Antibody Fv variants against a BadM/Rrf2 family regulator

The target was a BadM/Rrf2 family transcriptional regulator from Pseudomonadota. Its site was a largely polar surface of helices, loops and short strands, carrying both acidic and basic side chains.

Target sequence: MQLSRFTDYTLRVLFYVATNDKRLVTLSEIAKCYDISVEHLRKVVHALSKAGHLATFRGKNGGIKLAKHPSEINIGEVIAEAEGRQPLINCGQQMCRLTGFCTLQSVLGEAQTAFMRVLDQYTLADMLESTDMRESLINDQAL

Starting Fv: VH: QVQLVQSGAEVKKPGASVKVSCKAFGYNFLWYPIHWVRQAPGQGLEWVGWIRPGNGKTNYAQKFQGRVTMTRDTSISTAYMELSRLRSDDTAVYYCARSGTISSAHAIWGQGTMVTVSS VL: DIQMTQSPSSVSASVGDRVTIACRASESLSVFLNWYQQRPGKAPQLLIYAASELASGVPSRFSGSGSGTDFTLTINSLQPEDFATYYCQQSYDSRMTFGGGTKLEIK

Co-folded model of the target and the binder:
Amino acid sequence: MQLSRFTDYTLRVLFYVATNDKRLVTLSEIAKCYDISVEHLRKVVHALSKAGHLATFRGKNGGIKLAKHPSEINIGEVIAEAEGRQPLINCGQQMCRLTGFCTLQSVLGEAQTAFMRVLDQYTLADMLESTDMRESLINDQAL
Amino acid sequence: QVQLVQSGAEVKKPGASVKVSCKAFGYNFLWYPIHWVRQAPGQGLEWVGWIRPGNGKTNYAQKFQGRVTMTRDTSISTAYMELSRLRSDDTAVYYCARSGTISSAHAIWGQGTMVTVSS
Amino acid sequence: DIQMTQSPSSVSASVGDRVTIACRASESLSVFLNWYQQRPGKAPQLLIYAASELASGVPSRFSGSGSGTDFTLTINSLQPEDFATYYCQQSYDSRMTFGGGTKLEIK
Repeated sequence: MQLSRFTDYTLRVLFYVATNDKRLVTLSEIAKCYDISVEHLRKVVHALSKAGHLATFRGKNGGIKLAKHPSEINIGEVIAEAEGRQPLINCGQQMCRLTGFCTLQSVLGEAQTAFMRVLDQYTLADMLESTDMRESLINDQAL
Repeated sequence: QVQLVQSGAEVKKPGASVKVSCKAFGYNFLWYPIHWVRQAPGQGLEWVGWIRPGNGKTNYAQKFQGRVTMTRDTSISTAYMELSRLRSDDTAVYYCARSGTISSAHAIWGQGTMVTVSS
Repeated sequence: DIQMTQSPSSVSASVGDRVTIACRASESLSVFLNWYQQRPGKAPQLLIYAASELASGVPSRFSGSGSGTDFTLTINSLQPEDFATYYCQQSYDSRMTFGGGTKLEIK
């Protein structure tokens, strides 16, 4: 099971912007850091701005900054917004033959709830300060 | 509708403890810290601390360190603030508050809980 | 912790007047400065966030400006309901702090 590319880029943008919290950052520098197209990042930044996690500033001295302190940005909320709230299995679109009582759908719903409950415990601040190893791994994987 | 509803007024003697509750409605309780702010009669607003409901982590103003304990019960979407070893100058209205969707500003406030400490 | 200094501590003004309230921070907040209005006996209400953004339902006679360490709340053409106490607050740091307040009284 993998998070979407959009969610991966969403998390990478947040980490970059939070790490460079003393200045506005540009789409171009984020794109260069991660070797990701500016077009993909533009969509990610737009979604994060609509969700209230980023503030954007226009003009030649413009850029991107967090809209909230990192301790106010919940990881579960970010991932839920980026992935959507779709069930792991959709009996409504796949004609469930098990008489409308689907044990598998119920069990996968529980699993999805448990997955989100773990993510709901963490903020962006926790990700940035929890370990040197985690920061190193995120930086290495960004390349 | 996003709403914070607090417990009723309390009268306590010096040396006792008080526990104020704040029940959240209309949003995912785990996603937003609950802040506590107090106001003594005729005085300004004073930040007490916050709790993150997702994992129970807290951060307290230095003045209250060692006397305040913030907890939560995620099953009923309720945050608590307990203040111990009460003194007469702890008499105040105690508010809970939550950030807005697009800013860390306290956009949502509870109605306040009057705590009176008198001999 | 970041210290917030509000001035003046009180203002006497008449309906229709323009009032300006200042807030100074002990260190740069960028734009993470908020303003609250509190009427007697009521909980505070958010007026302005991010230094200059009006909260939902706030009349356009209220405006905020500033960045860094110096911030201003302006009320154009005071109305009777504007006689209240106003607080600035920094949300730049997770350990938030309030200014001392400015009481706006009818003259």

Every structure and binding outcome here came from computation, with nothing measured experimentally. Antibody residues are marked HC (heavy chain) or LC (light chain), and unmarked residues belong to the target. Numbering runs sequentially along each chain and follows no antibody scheme.

In the starting model, HC Pro33, HC His35, HC Ser99 and HC Ser104 gathered around the target's Glu72, while HC Trp31 covered a patch around Gly76. CDR-H2 met Gln121, Thr123 and Asp126, and the LC reached Lys22, Lys65 and His69. Each variant was compared with its parent, the best design at that point.

HC G54Y with HC S99Q was predicted to be damaging. In the parent, HC Gly54 of CDR-H2 lay just against Asp120 and Gln121, and HC Ser99 of CDR-H3 hydrogen-bonded to Glu72. The variant could not be placed reliably on the target. A ring in place of glycine may have crowded the loop, but the two changes were not separated.

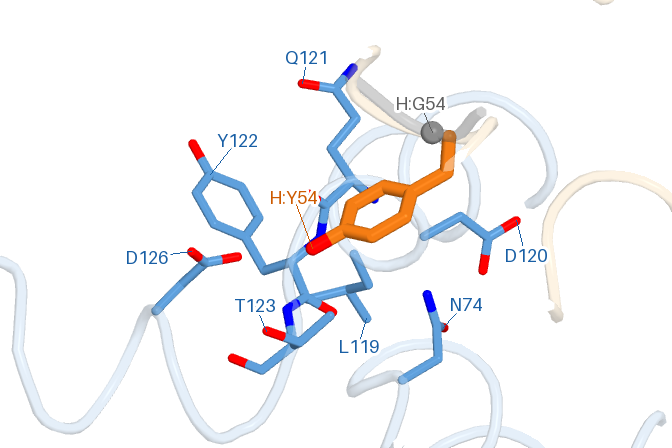
HC G54Y laid onto the parent's pose, with the old residue gray, the new one orange and target residues, including Asp120 and Gln121, blue. In every panel, a dashed line is a polar contact in that particular model; a bond that most other predictions lack is treated as absent in the text.

HC Y32N was disfavored by the calculation. This CDR-H1 tyrosine had only grazed Lys68 and Glu77, yet no dependable complex emerged with asparagine. Such light contacts did not explain the result, and the ring may instead have supported its own loop.

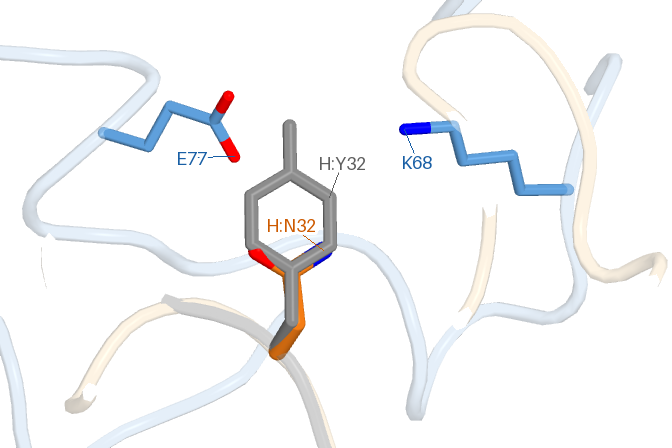
HC Y32N beside target Lys68 and Glu77.

The CDR-H3 variant carrying HC S103F and HC S104V was predicted to bind more weakly. HC Ser103 had brushed Ala67 and Lys68, whereas HC Ser104 had hydrogen-bonded to the His69 backbone and rested against Glu72. The new binding mode was uncertain. Valine has no hydroxyl to make that bond, a plausible cost, although the bulky phenylalanine could also have contributed.

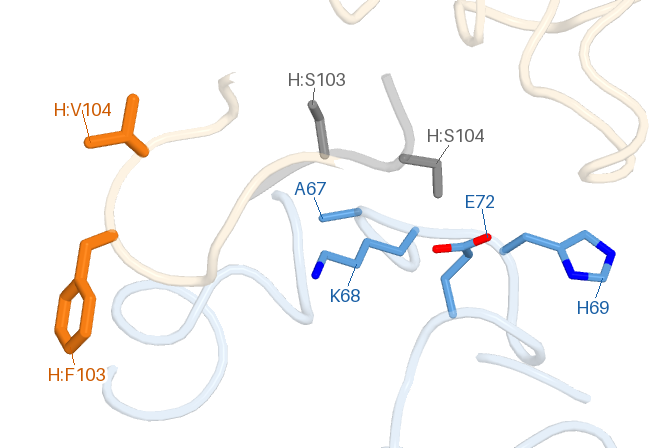
HC S103F and HC S104V overlaid on the parent's pose, with target Ala67, Lys68, His69 and Glu72.

Combining HC I102L with HC S104D was predicted to be deleterious. HC Ile102 had sat against Gly52, and the variant gave no trustworthy pose in which to follow that contact. Aspartate at HC position 104 would put a negative charge near Glu72, so repulsion was a reasonable suspect, with leucine's effect unresolved.

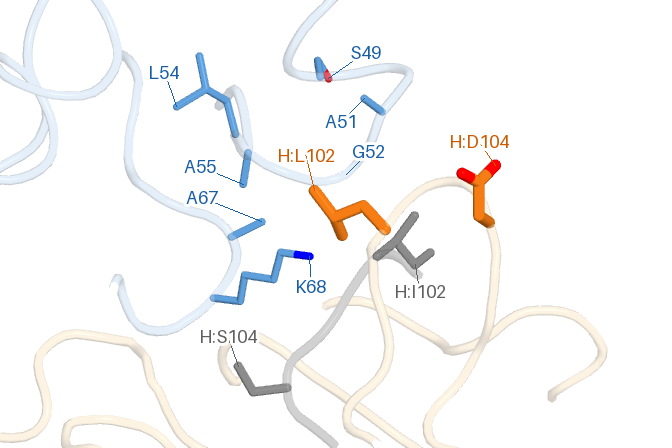
HC I102L and HC S104D near target Ala51, Gly52, Ala67 and Lys68.

The calculation disfavored HC S103R together with LC Y92H. The first change replaced a lightly engaged serine near Lys68, and the second replaced a CDR-L3 tyrosine hydrogen-bonded to Lys22. No convincing complex was obtained. Arginine may have been repelled by Lys68, though the pairing left the cause open.

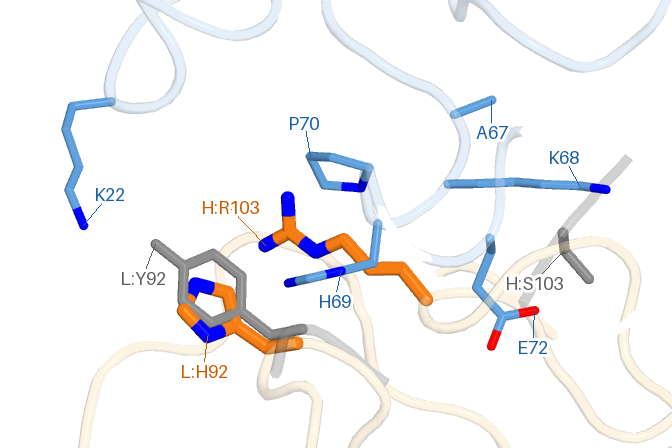
LC Y92H and HC S103R superposed on the parent's pose, with target Lys22, Lys68 and His69.

For HC W31N with LC S94Q, weaker binding was predicted. HC Trp31 of CDR-H1 had spread across Asn74, Gly76, Glu77, Ala80 and Arg85 and hydrogen-bonded to Asp120, while LC Ser94 of CDR-L3 had leaned on His69. The variant's placement was unreliable. Asparagine probably covered too little of the surface that the indole had buried, but the LC change may have shared the blame.

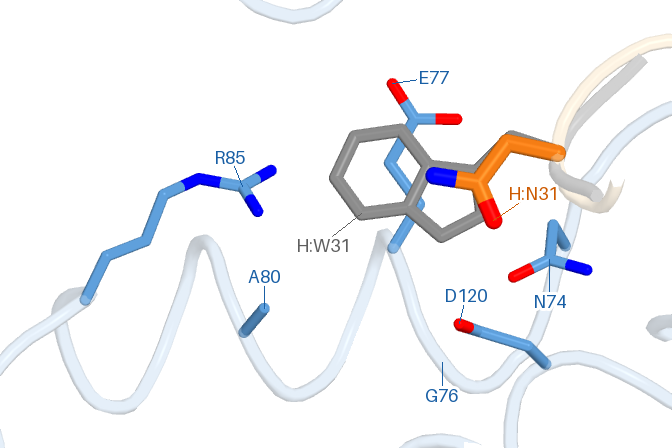
HC W31N with target Asn74, Gly76, Glu77, Ala80, Arg85 and Asp120.

HC W31R, made alone, was predicted to be damaging. Arginine might in principle have paired with Glu77 or Asp120, but the model settled on no clear arrangement. This suggested that the patch, which also held the positive Arg85, suited a broad aromatic face better than a flexible cation.

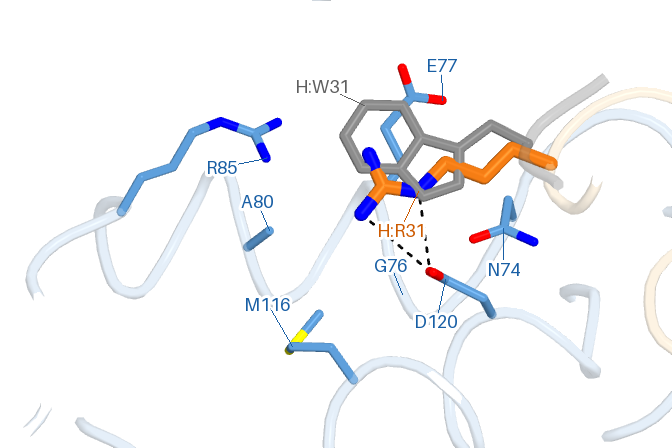
HC W31R among target Asn74, Glu77, Arg85 and Asp120.

Changing HC H35Y and HC S99H together was disfavored by the calculation. Both original side chains, one from CDR-H1 and one from CDR-H3, had hydrogen-bonded to Glu72. Their replacements can also donate hydrogen bonds, but the larger rings may not have fitted around the carboxylate. With the pose uncertain, this remained an inference.

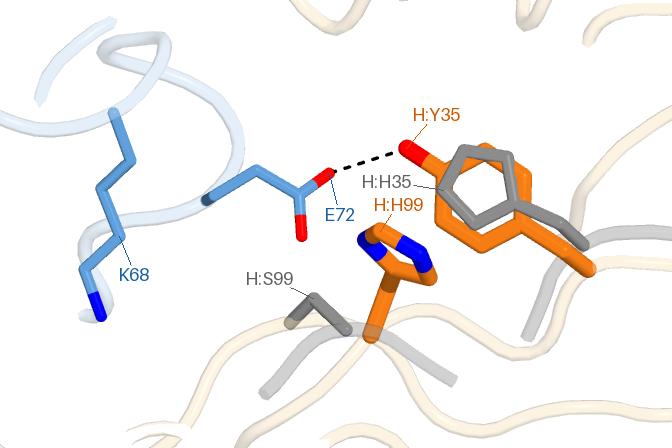
HC H35Y and HC S99H beside target Lys68 and Glu72.

HC S103W plus HC S104Q was predicted to bind more weakly. Two small CDR-H3 residues facing Ala67, Lys68 and His69 became much larger, and the Fv lost its well-defined placement. All three variants that replaced HC Ser104 fared worse, consistent with a need for its short hydrogen-bonding side chain, although each carried a second change.

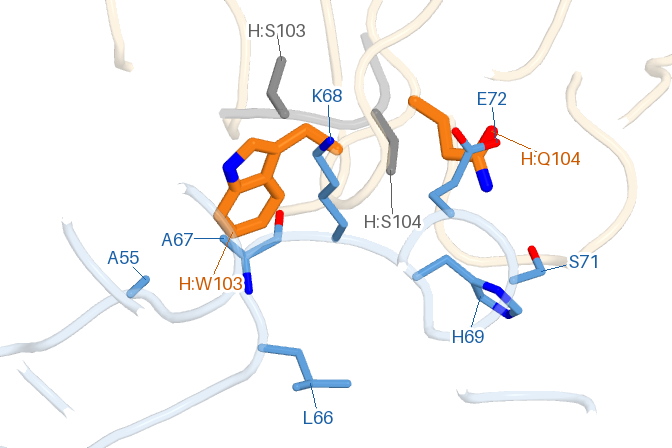
HC S104Q and HC S103W laid onto the parent's pose near target Ala67, Lys68, His69 and Glu72.

The single change HC P33G was predicted to be deleterious. Proline had pressed against Glu72, and glycine yielded no credible complex. Removing the ring probably cost both that packing and some rigidity in CDR-H1. The starting design remained the parent.

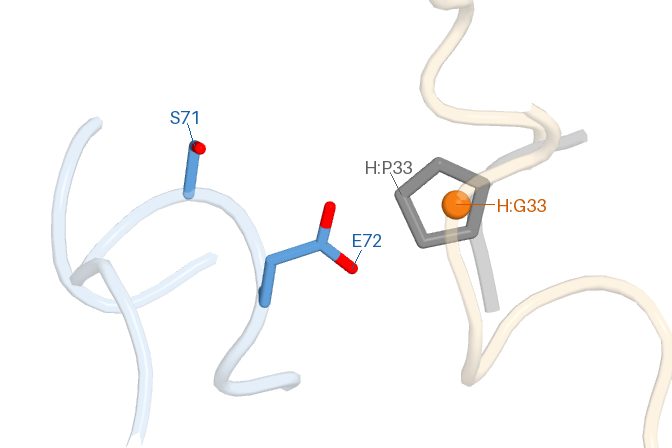
HC P33G next to target Ser71 and Glu72.

HC R52N was predicted to bind far more tightly. The CDR-H2 arginine had packed against Thr123, hydrogen-bonded to it and formed a salt bridge with Asp126, whereas asparagine only skimmed these two residues and Gln121. Elsewhere, the HC Leu30 backbone gained a hydrogen bond to Asn74 and LC Met96 came against Glu72, while the HC Thr101 backbone lost its bond to Lys68. The long arginine, despite its attractive contacts, may have kept the other loops from seating well. This variant became the parent.

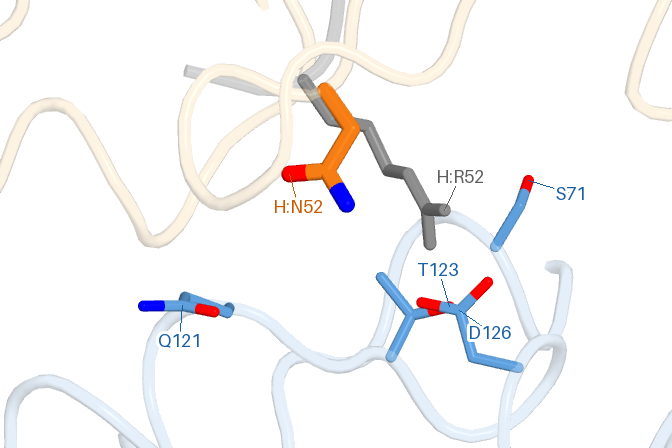
HC R52N with target Ser71, Gln121, Thr123 and Asp126.

HC W31Y with HC T101E was predicted to be neutral. Tyrosine kept the packing against Asn74 and Glu77 and hydrogen-bonded to Arg85, but gave up tryptophan's contacts with Gly76, Ala80 and Asp120. The CDR-H3 glutamate, like threonine before it, scarcely met Ala51, Gly52 and Lys68. HC Asn52 gained a bond to the Gln121 backbone as HC Asn55 stopped packing against that residue. A second aromatic thus seemed acceptable at HC position 31, at least in this combination. Neither change was kept.

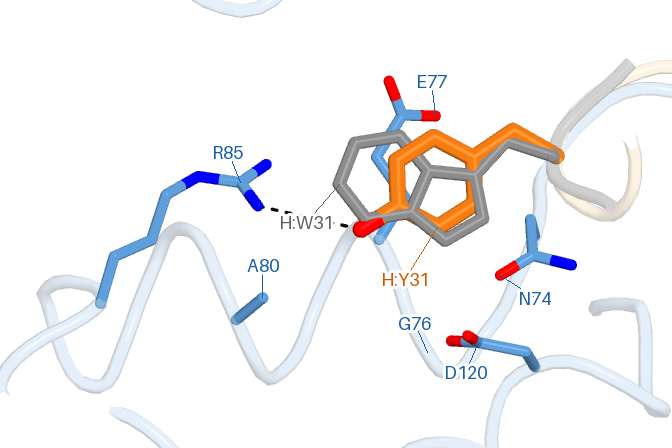
HC W31Y against target Asn74, Glu77, Arg85 and Asp120.

The pair HC S99R and LC Y92N was predicted to be advantageous. Where serine had offered Glu72 a hydrogen bond, arginine formed salt bridges with Glu72 and Glu77, bonded to the Glu72 backbone and packed against Glu72 and Lys68, despite the lysine's like charge. LC Tyr92 had by then only brushed His69, and asparagine made no lasting contact. HC Trp50 gained packing with Ser71 and LC Phe32 with Ala67, the backbone bond to Lys68 shifted from HC Gly100 to HC Thr101, and HC Asn55 lost its packing with Gln121. Reaching both glutamates seemed the likeliest benefit, though no variant isolated it. Both changes were carried forward.

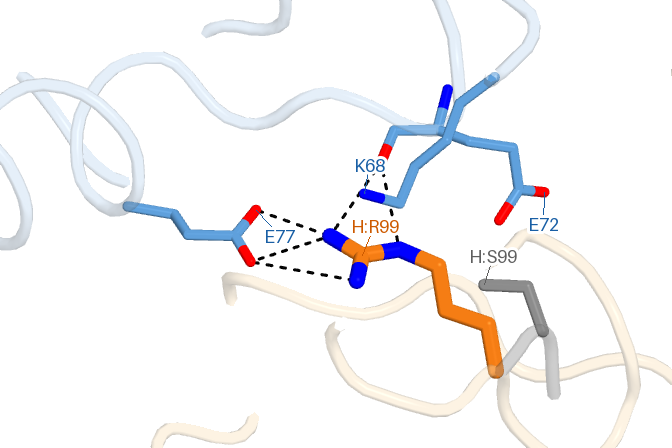
HC S99R with target Lys68, Glu72 and Glu77.

HC L30V and HC I102T together were predicted to be tolerated, with no clear gain. In CDR-H1, valine still lay against Asp120 but lacked leucine's backbone bond to Asn74. In CDR-H3, threonine stayed as loosely engaged near Gly52 and Lys68 as isoleucine had been. HC Asn55 regained packing with Gln121 while HC Trp31 lost packing with Asp120, and these small shifts apparently balanced. The parent was retained.

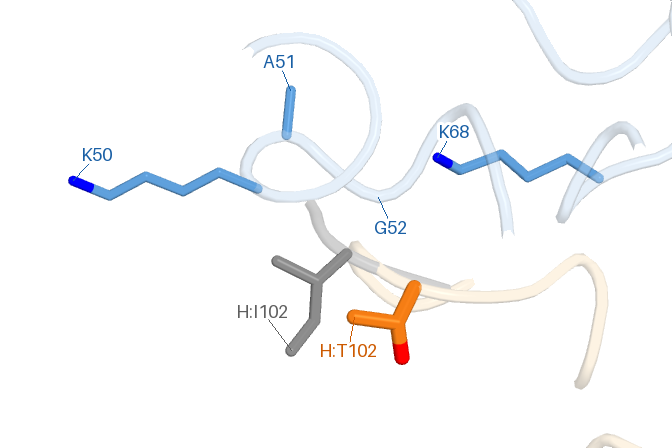
HC I102T near target Lys50, Ala51, Gly52 and Lys68.

A neutral outcome was predicted for HC S103Q with LC S30M. Glutamine, like serine, hardly reached Lys68. In CDR-L1, methionine packed against Leu24, Phe57 and Lys65, where serine had only grazed the latter two. HC Ile102 also gained contact with Ala51 and took over the backbone bond to Lys68 from HC Thr101. The contacts did not explain why the extra packing brought no net benefit, and neither change was adopted.

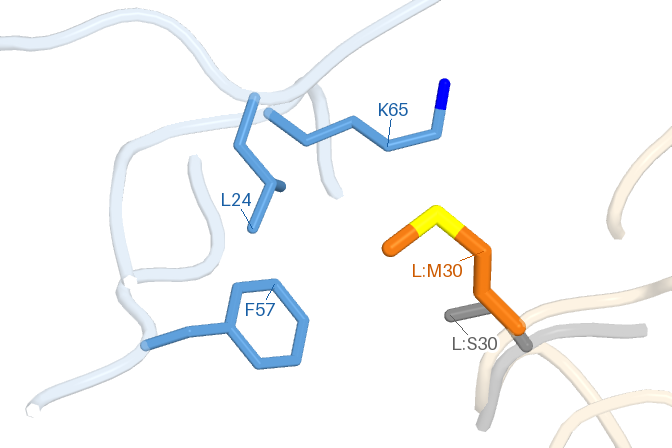
LC S30M beside target Leu24, Phe57 and Lys65.

HC G54L was strongly disfavored by the calculation. Glycine had made only glancing contact with Asp120 and Gln121, yet leucine left the complex without a reliable pose. Along with the earlier variant containing HC G54Y, this suggested that the CDR-H2 turn either lacked room for a large side chain or needed backbone angles most accessible to glycine. The parent stayed unchanged.

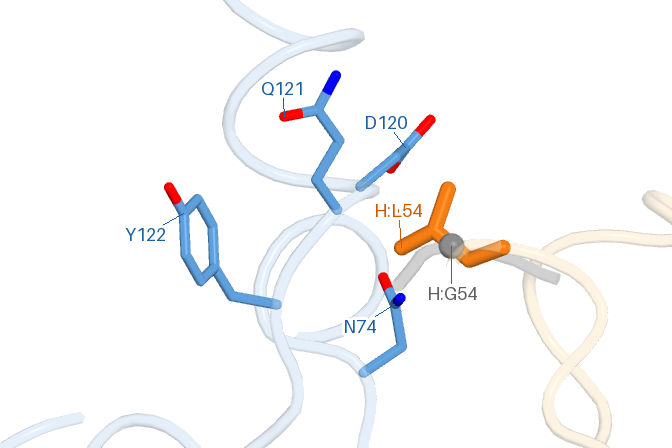
HC G54L near target Asn74, Asp120, Gln121 and Tyr122.

With HC N52T and LC S30Y, the Fv was predicted to bind more tightly. HC Asn52 had hydrogen-bonded to the Ser71 backbone in this parent, and threonine instead packed against Thr123. The LC tyrosine lay across Leu24, Phe57 and Lys65, which serine had left mostly uncovered. HC Ile102 gained contact with Ala51 and LC Phe32 with Ala55, while HC Thr101 lost its backbone bond to Lys68. A ring plausibly suited these nonpolar groups and the lysine's aliphatic stem. However, methionine had reached the same residues in a neutral variant, so neither change could be credited alone. Both were kept.

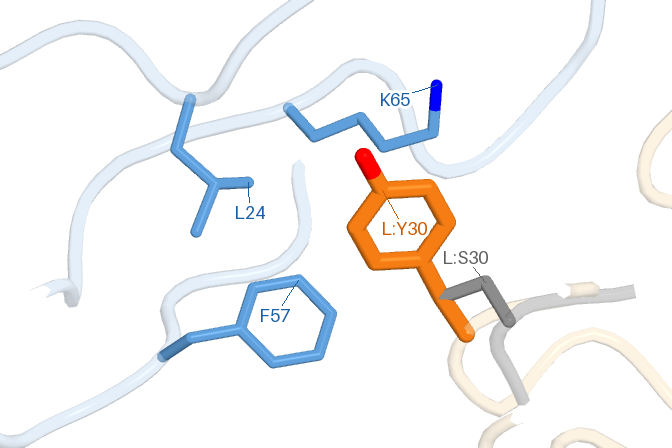
LC S30Y with target Leu24, Phe57 and Lys65.

That variant was the best overall, with a confidently modelled interface, and was predicted to bind far more tightly than the start. It differed from the start by HC R52T, HC S99R, LC S30Y and LC Y92N.

Final Fv: VH: QVQLVQSGAEVKKPGASVKVSCKAFGYNFLWYPIHWVRQAPGQGLEWVGWITPGNGKTNYAQKFQGRVTMTRDTSISTAYMELSRLRSDDTAVYYCARRGTISSAHAIWGQGTMVTVSS VL: DIQMTQSPSSVSASVGDRVTIACRASESLYVFLNWYQQRPGKAPQLLIYAASELASGVPSRFSGSGSGTDFTLTINSLQPEDFATYYCQQSNDSRMTFGGGTKLEIK

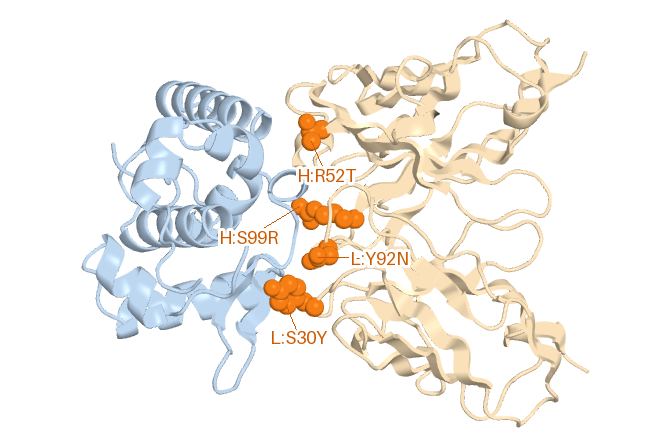
The whole final complex, with the target pale blue, the Fv pale orange and side chains that differ from the start shown as orange spheres.

Taken together, the predictions favored a binder that enclosed the target's Glu72, with proline at HC 33, a hydrogen-bonding histidine at HC 35 and methionine at LC 96. In the best design, arginine at HC 99 bridged that glutamate and Glu77. An aromatic side chain was preferred at HC 31 to cover the patch around Asn74 and Glu77. At HC 52 the calculation favored a short, uncharged residue, leaving HC Asn55 to bond with Asp126 and HC Lys57 to pair with Asp126 and Glu129. Aromatics at LC 30 and LC 32 covered the strand surface around Phe57 and Lys65, while HC positions 30 and 101 to 103 accepted some variation.

The predictions argued against bulk at HC 54, arginine at HC 31 or HC 52, and removing the rings of HC Tyr32 or HC Pro33. On the weaker evidence of paired changes, they also favored keeping HC His35 and HC Ser104. Side-chain fit appeared to matter more than the extent of a residue's own contacts, since giving up a salt bridge was strongly favored and replacing a lightly engaged glycine was strongly disfavored.